# Fitting a nanobody to a halobacterial output domain

The edge of a protein strand poses a particular chemical problem. Its backbone groups need precisely aligned hydrogen-bond partners, while neighbouring side chains need surfaces that suit their shape and polarity. The target here, a halobacterial output domain-containing protein from Natrialbaceae, presented such a strand alongside a helix and a loop.

Target sequence: MEPEPRLNATAGSSSPTSVHHDFSGSQTASLAVIETVAAVSRMDPIELPPLYDVINPDALNTLFEPHERRTDSELRIEFSYNGFDIVVREGPEVVVRLED

Starting nanobody: EVQLVESGGGVVQPGGSLRLSCVASRITLSDRAVAWYRQTPGNQRDWLATISIPGNTFYADSVKGRFTVSRDNAKNTVYLQMNSLRPEDTALYYCRDNRDGYWGQGTLVTVSS

Structure prediction before any mutation:
Amino acid sequence: MEPEPRLNATAGSSSPTSVHHDFSGSQTASLAVIETVAAVSRMDPIELPPLYDVINPDALNTLFEPHERRTDSELRIEFSYNGFDIVVREGPEVVVRLED
Amino acid sequence: EVQLVESGGGVVQPGGSLRLSCVASRITLSDRAVAWYRQTPGNQRDWLATISIPGNTFYADSVKGRFTVSRDNAKNTVYLQMNSLRPEDTALYYCRDNRDGYWGQGTLVTVSS
């Protein structure tokens, strides 16, 4: 594979192991996933395959709705999307893994 | 001419904090993604963080939880708040306009006990 970074990094810069996006406030989990993968892929979000092909976006959004959460229960969802391994977890945050 | 100017670098002890600024002229930073990088001598530039047009922020694993990127559109300025600084954060820090590829000249951060 050609050594092109998969992130908004400039050619000739090193790539990170993973990219992290905190989505506090008004951004939904599904939008956070789409925006992070678009940024990593250098694609417009419209160009990505539909998220619902791999995970139910409404269910994902419901799981991560902003509300009082004080238990130690670990909320973590993993799936593949557009060729990347995606983790959505408490924080709340999206993590896109760039390293195999 | 288009200019990006970084400032706020300096010498700080481990565990300290600095806030870097990236001020633009002749371009508007609110209509493009802006990224922070750093570089040590003899190495490639390392990407650290990006703030997108709608204000989403993205971080490399090496700085997540310690660095925060933000933007003040009224001042045409992007900031990098750096907390819990470590000696390995010593580098020349650059901002970059991800739309047209402009770079600043860098501001030096030295973390030394």

All structures and binding effects described here were computed, not measured. Residues are numbered sequentially along each chain, without an antibody numbering scheme.

The starting nanobody met the target with its framework and its second binding loop, CDR2. Each variant was built on the best design so far, the current lead, and compared with it.

## CDR2 along the target strand

The first variant combined T57Y and Y59F. The binder's Thr57 had made a backbone hydrogen bond to target His21, and its Tyr59 had paired backbone to backbone with target His20. Predicted affinity fell sharply. No reliable bound arrangement emerged, and the loss could not be assigned to either edit.

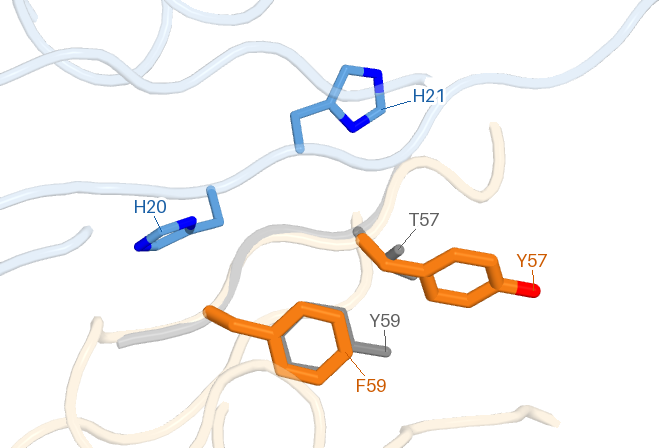
T57Y and Y59F are shown near target His20 and His21, with old side chains in gray, new ones in orange and target residues in blue. Only one of the repeated predictions is pictured each time, with dashes for its possible hydrogen bonds; a bond that most other predictions lack is treated as absent in the text.

N56I replaced a binder asparagine that lay against target His21 and hydrogen-bonded to Gln27. The modelled interaction became much weaker, and the binder's placement was uncertain. Isoleucine has no polar side-chain groups, so it may have suited this polar spot poorly.

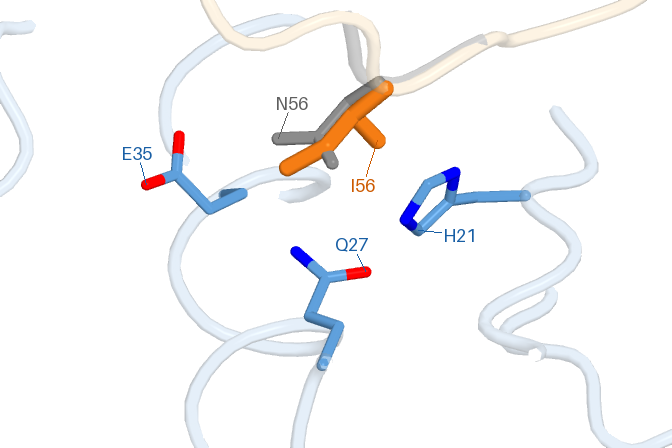
N56I is overlaid on the earlier pose, near target His21, Gln27 and Glu35.

F58N changed the binder ring that bridged Val19 and His21 on the target's strand and Thr36 and Ala39 on its helix. The edit was expected to hurt badly. No dependable complex was found, plausibly because a small polar amide could not cover this partly nonpolar patch.

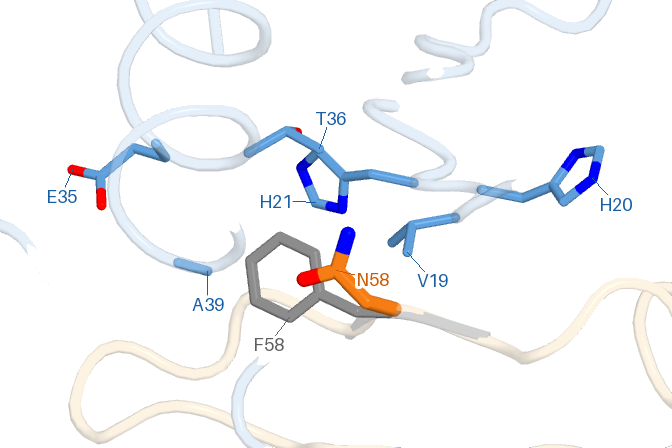
F58N is overlaid on the earlier pose, among target Val19, His21, Thr36 and Ala39.

With T57P, proline took over the binder position whose backbone bonded to target His21. Predicted affinity dropped steeply, leaving no trustworthy pose. Proline lacks an amide hydrogen and restricts the backbone, and either property could have disrupted the pairing.

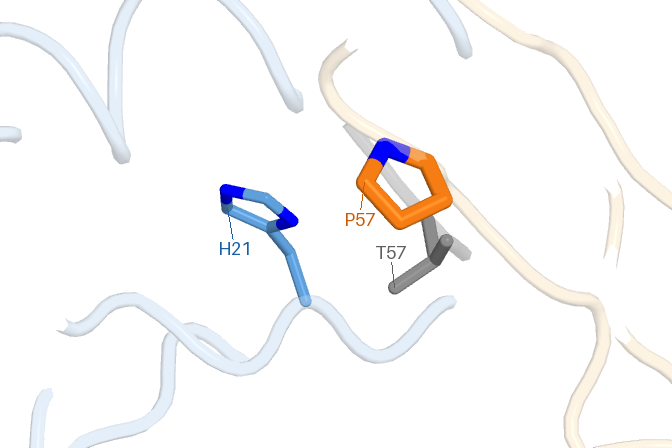
T57P is shown beside target His21.

Another variant joined T57P to A33S, which altered a CDR1 alanine with no lasting target contact. The modelled interaction was again far weaker. Placement remained uncertain, so serine evidently did not offset the proline.

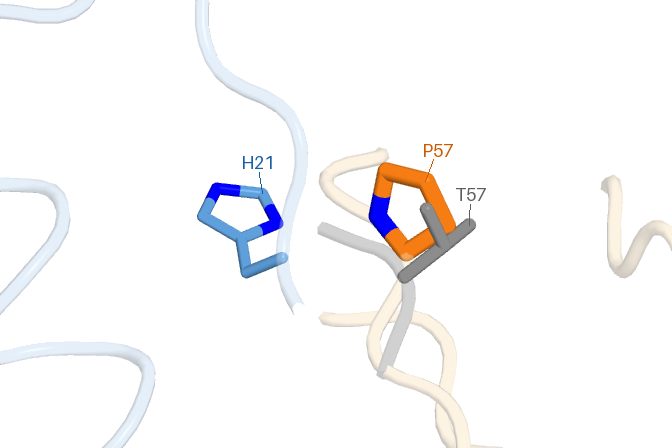
T57P, from the variant that included A33S, is shown beside target His21.

## CDR2 together with CDR3

F58I and R96I changed the binder's bridging ring and a CDR3 arginine that had no steady partner on the target. This pair was expected to hurt greatly. The binder found no convincing placement; branched isoleucine may have been a poor substitute for a flat ring, though the two edits were not separated here.

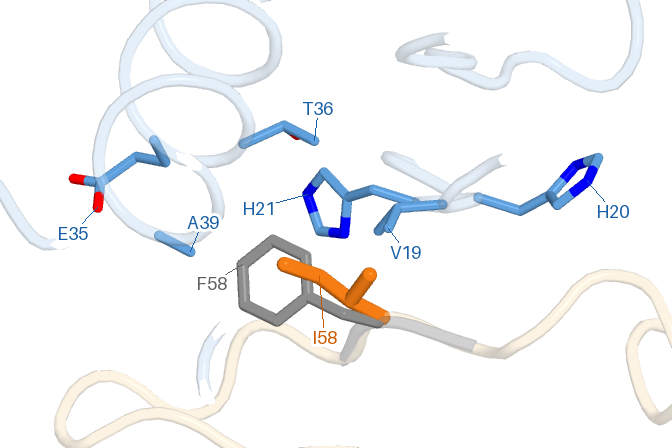
F58I is overlaid on the earlier pose, near target Val19, His21, Thr36 and Ala39.

F58Q altered the same ring, while N98L replaced a CDR3 asparagine that only grazed target Asn8. Predicted affinity fell. Without a reliable pose, poorer packing by polar glutamine was only a possible explanation.

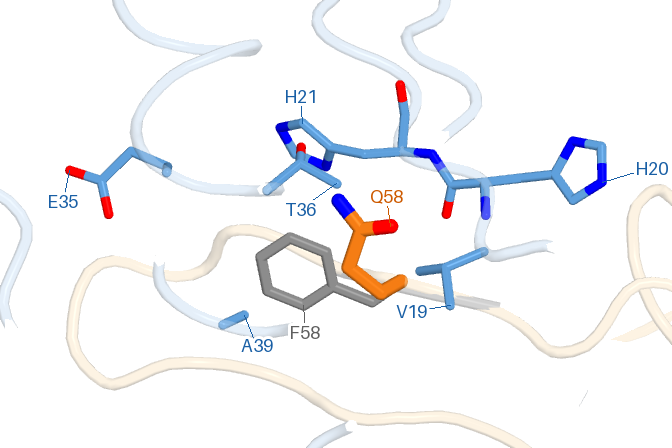
F58Q is overlaid on the earlier pose, near target Val19, His21, Thr36 and Ala39.

Y59L and R96S came next, changing the binder tyrosine paired with target His20 and the arginine that lacked a steady contact. The modelled interaction became much stronger, and this variant became the current lead. Leu59 kept the backbone pairing, Ser96 made no lasting contact, and the binder's Asp61 gained a hydrogen bond to the backbone of target Ser18. Smaller side chains may have let the binder settle better, but neither edit could be credited alone.

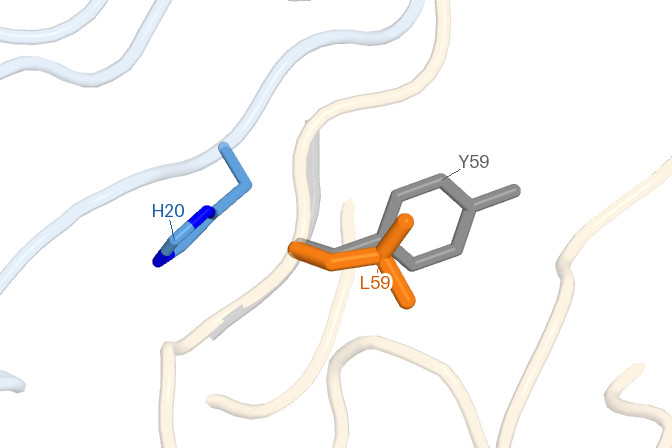
Y59L is shown beside target His20.

## Where the strand meets the helix

In the current lead, the binder's Phe58 touched target Pro5, His21, Glu35, Thr36 and Ala39, and Leu59 paired with His20. F58L and L59N changed both, and predicted affinity fell a long way. No credible pose remained. Losing the ring, making position 59 polar, or both could have been responsible.

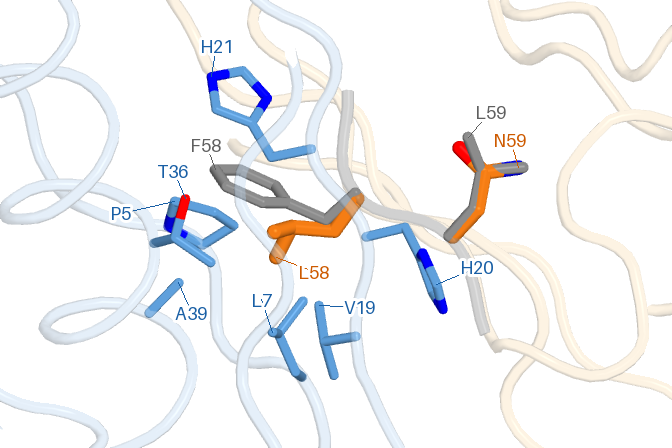
F58L and L59N are overlaid on the earlier pose, near target Val19, His20, His21, Thr36 and Ala39.

A33S was then combined with T57L. The binder's Ala33 now rested against target Pro5, while Thr57 still bonded through its backbone to His21. The pair was expected to help, and both edits were carried into the current lead. Ser33 and Leu57 kept the same contacts, which left the gain unexplained. Leucine, unlike proline, does preserve an ordinary backbone.

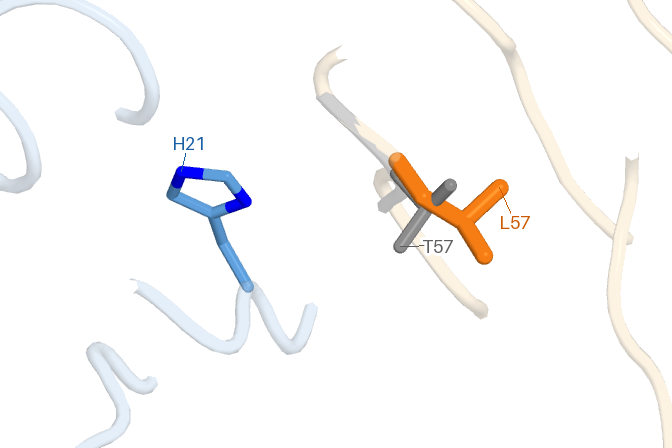
T57L is shown beside target His21.

F58Y added a hydroxyl to the binder ring lying against target Pro5, His21, Glu35, Thr36 and Ala39. The modelled interaction weakened. Tyr58 retained Pro5, His21 and Thr36 and reached Val19, but lost Glu35 and Ala39. The hydroxyl probably shifted the ring away from part of the helix.

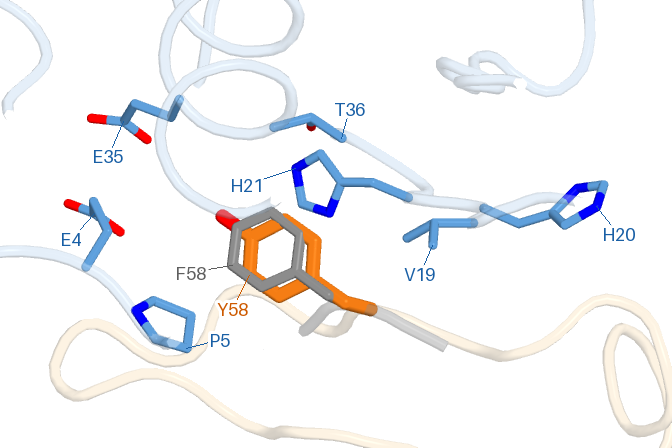
F58Y is shown among target Pro5, Val19, His21, Glu35 and Thr36.

## The target's N-terminal segment

S52D and N98T edited a binder serine that brushed target Pro5 and an asparagine that now lay against Arg6 and made a backbone hydrogen bond with it. Predicted affinity dropped sharply. Neither new residue held a steady contact, and the binder shifted. Its Arg45 and Asp46 lost their hydrogen bonds to target Ser14, and its Asp61 lost the added bond to Ser18. The damage thus extended well beyond the edited positions.

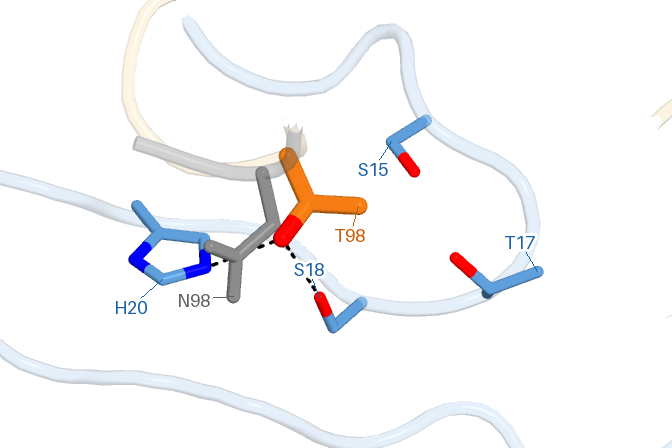
N98T is shown with the old binder overlaid on the new pose, near target Ser15, Thr17, Ser18 and His20.

N98D, on its own, gave a negative charge to the binder position touching target Arg6. Predicted affinity rose, and Asp98 joined the current lead. It made no steady target contact, so the contacts did not account for the improvement. A longer-range attraction to target arginines was conceivable, but no salt bridge appeared.

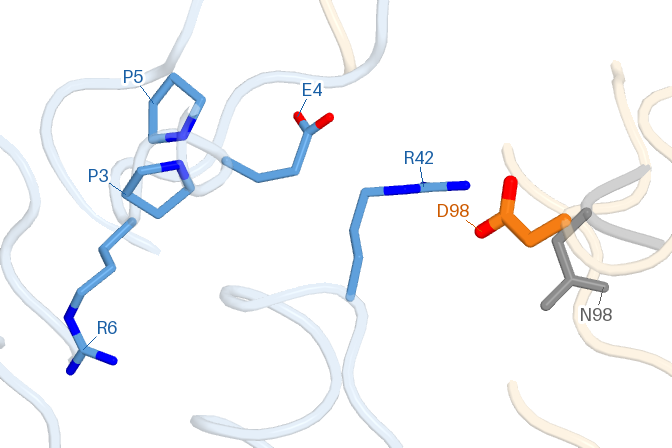
N98D is shown with target Pro5, Arg6 and Arg42.

## The strand and its flanks

F58I was tried alone, with the binder's ring now covering target His21, Glu35, Thr36 and Ala39. The modelled interaction became far weaker, and no reliable pose was obtained. Since isoleucine is also hydrophobic, the ring's size and flat shape probably mattered too.

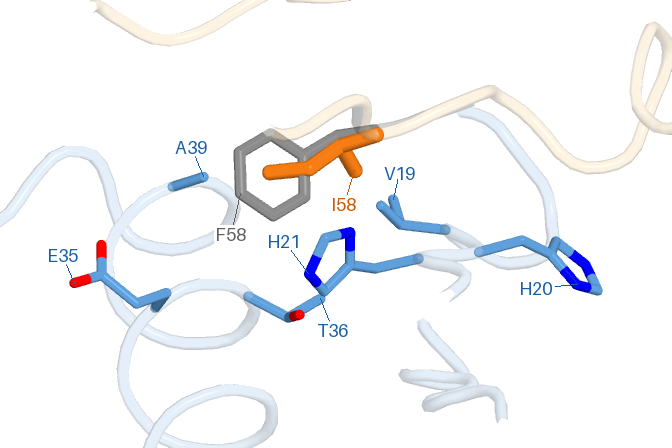
F58I is overlaid on the earlier pose, near target His21, Glu35, Thr36 and Ala39.

L59V and D98Y replaced the binder leucine paired with target His20 and the aspartate that had no steady partner. Together they were expected to hurt considerably. Yet Val59 kept the pairing, Tyr98 lay against target Pro5 and Arg6, and the binder's Gln44 gained a hydrogen bond to the backbone of target Gly12. The contacts did not explain the loss, a reminder that touching more of a target need not improve a design.

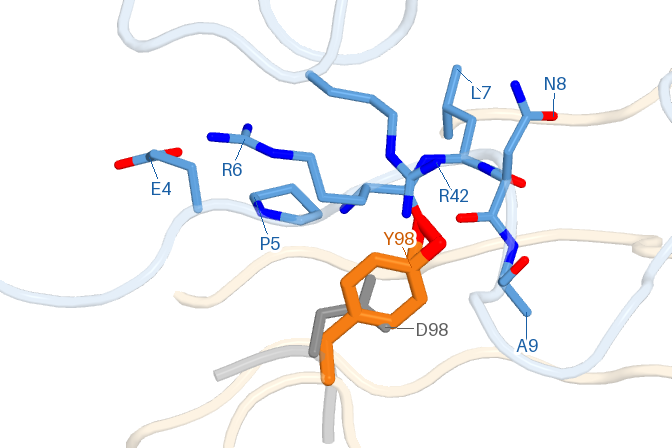
D98Y is shown near target Pro5, Arg6 and Asn8.

F58M and L59F changed the binder's ring at the helix and its leucine opposite target His20. Predicted affinity fell steeply. Met58 kept target His21, Glu35 and Ala39 but lost Thr36, while Phe59 retained the backbone pairing. The binder shifted: its Leu57 traded the bond to target His21 for one to Asp22, and its Gln44 left target Ser13. The two side chains may have seated CDR2 less well along the strand.

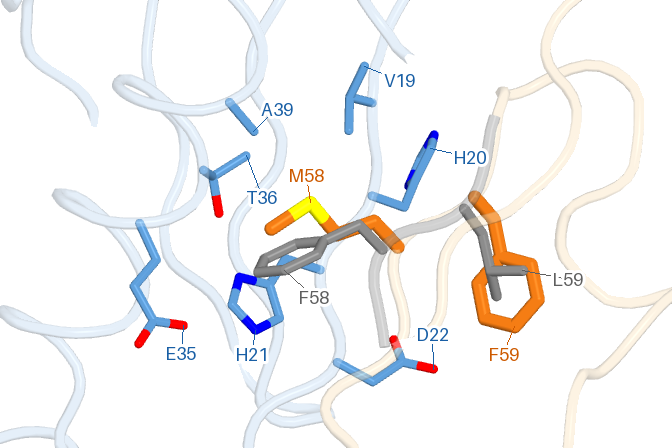
F58M and L59F are shown near target His20, His21, Asp22, Glu35 and Ala39.

## What this target wants from a binder

The best design carried A33S, T57L, Y59L, R96S and N98D. Its predicted affinity was far higher than the starting nanobody's, and its interface was modelled with confidence.

Final nanobody: EVQLVESGGGVVQPGGSLRLSCVASRITLSDRSVAWYRQTPGNQRDWLATISIPGNLFLADSVKGRFTVSRDNAKNTVYLQMNSLRPEDTALYYCSDDRDGYWGQGTLVTVSS

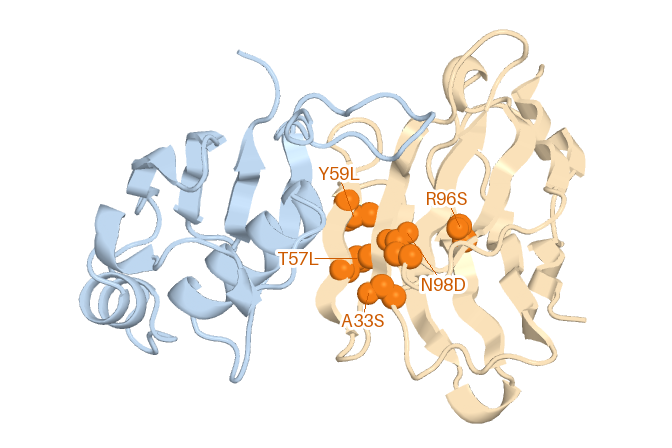
The whole final complex is shown with the target in pale blue, the binder in pale orange and the side chains that differ from the start as orange spheres.

The predictions favored phenylalanine at binder position 58, spanning target His21 and the helix residues Glu35, Thr36 and Ala39. Every variant that replaced it fared worse, even with tyrosine. On either side, positions 57 and 59 supplied backbone hydrogen bonds to target His21 and His20. Leucine was favored at both, although each arrived with a second edit. At position 56, polar asparagine was preferred to isoleucine.

The binder's framework, left unedited, carried the rest of the modelled interface. Tyr37 and Gln44 lay against the target loop around Ser13, Arg45 and Asp46 hydrogen-bonded to target Ser14, and Trp47 and Ala60 covered target Pro16. The binder's Asp61 bonded to the backbone of target Thr17 and Ser18, and its Lys64 formed salt bridges with target Asp22 and Glu93.

Away from the steady contacts, the predictions favored aspartate at binder position 98 and accepted serine at 33 and 96. They argued against proline at 57, against losing the phenylalanine at 58, and against combinations that moved the binder off its hydrogen bonds to the target's loop and strand.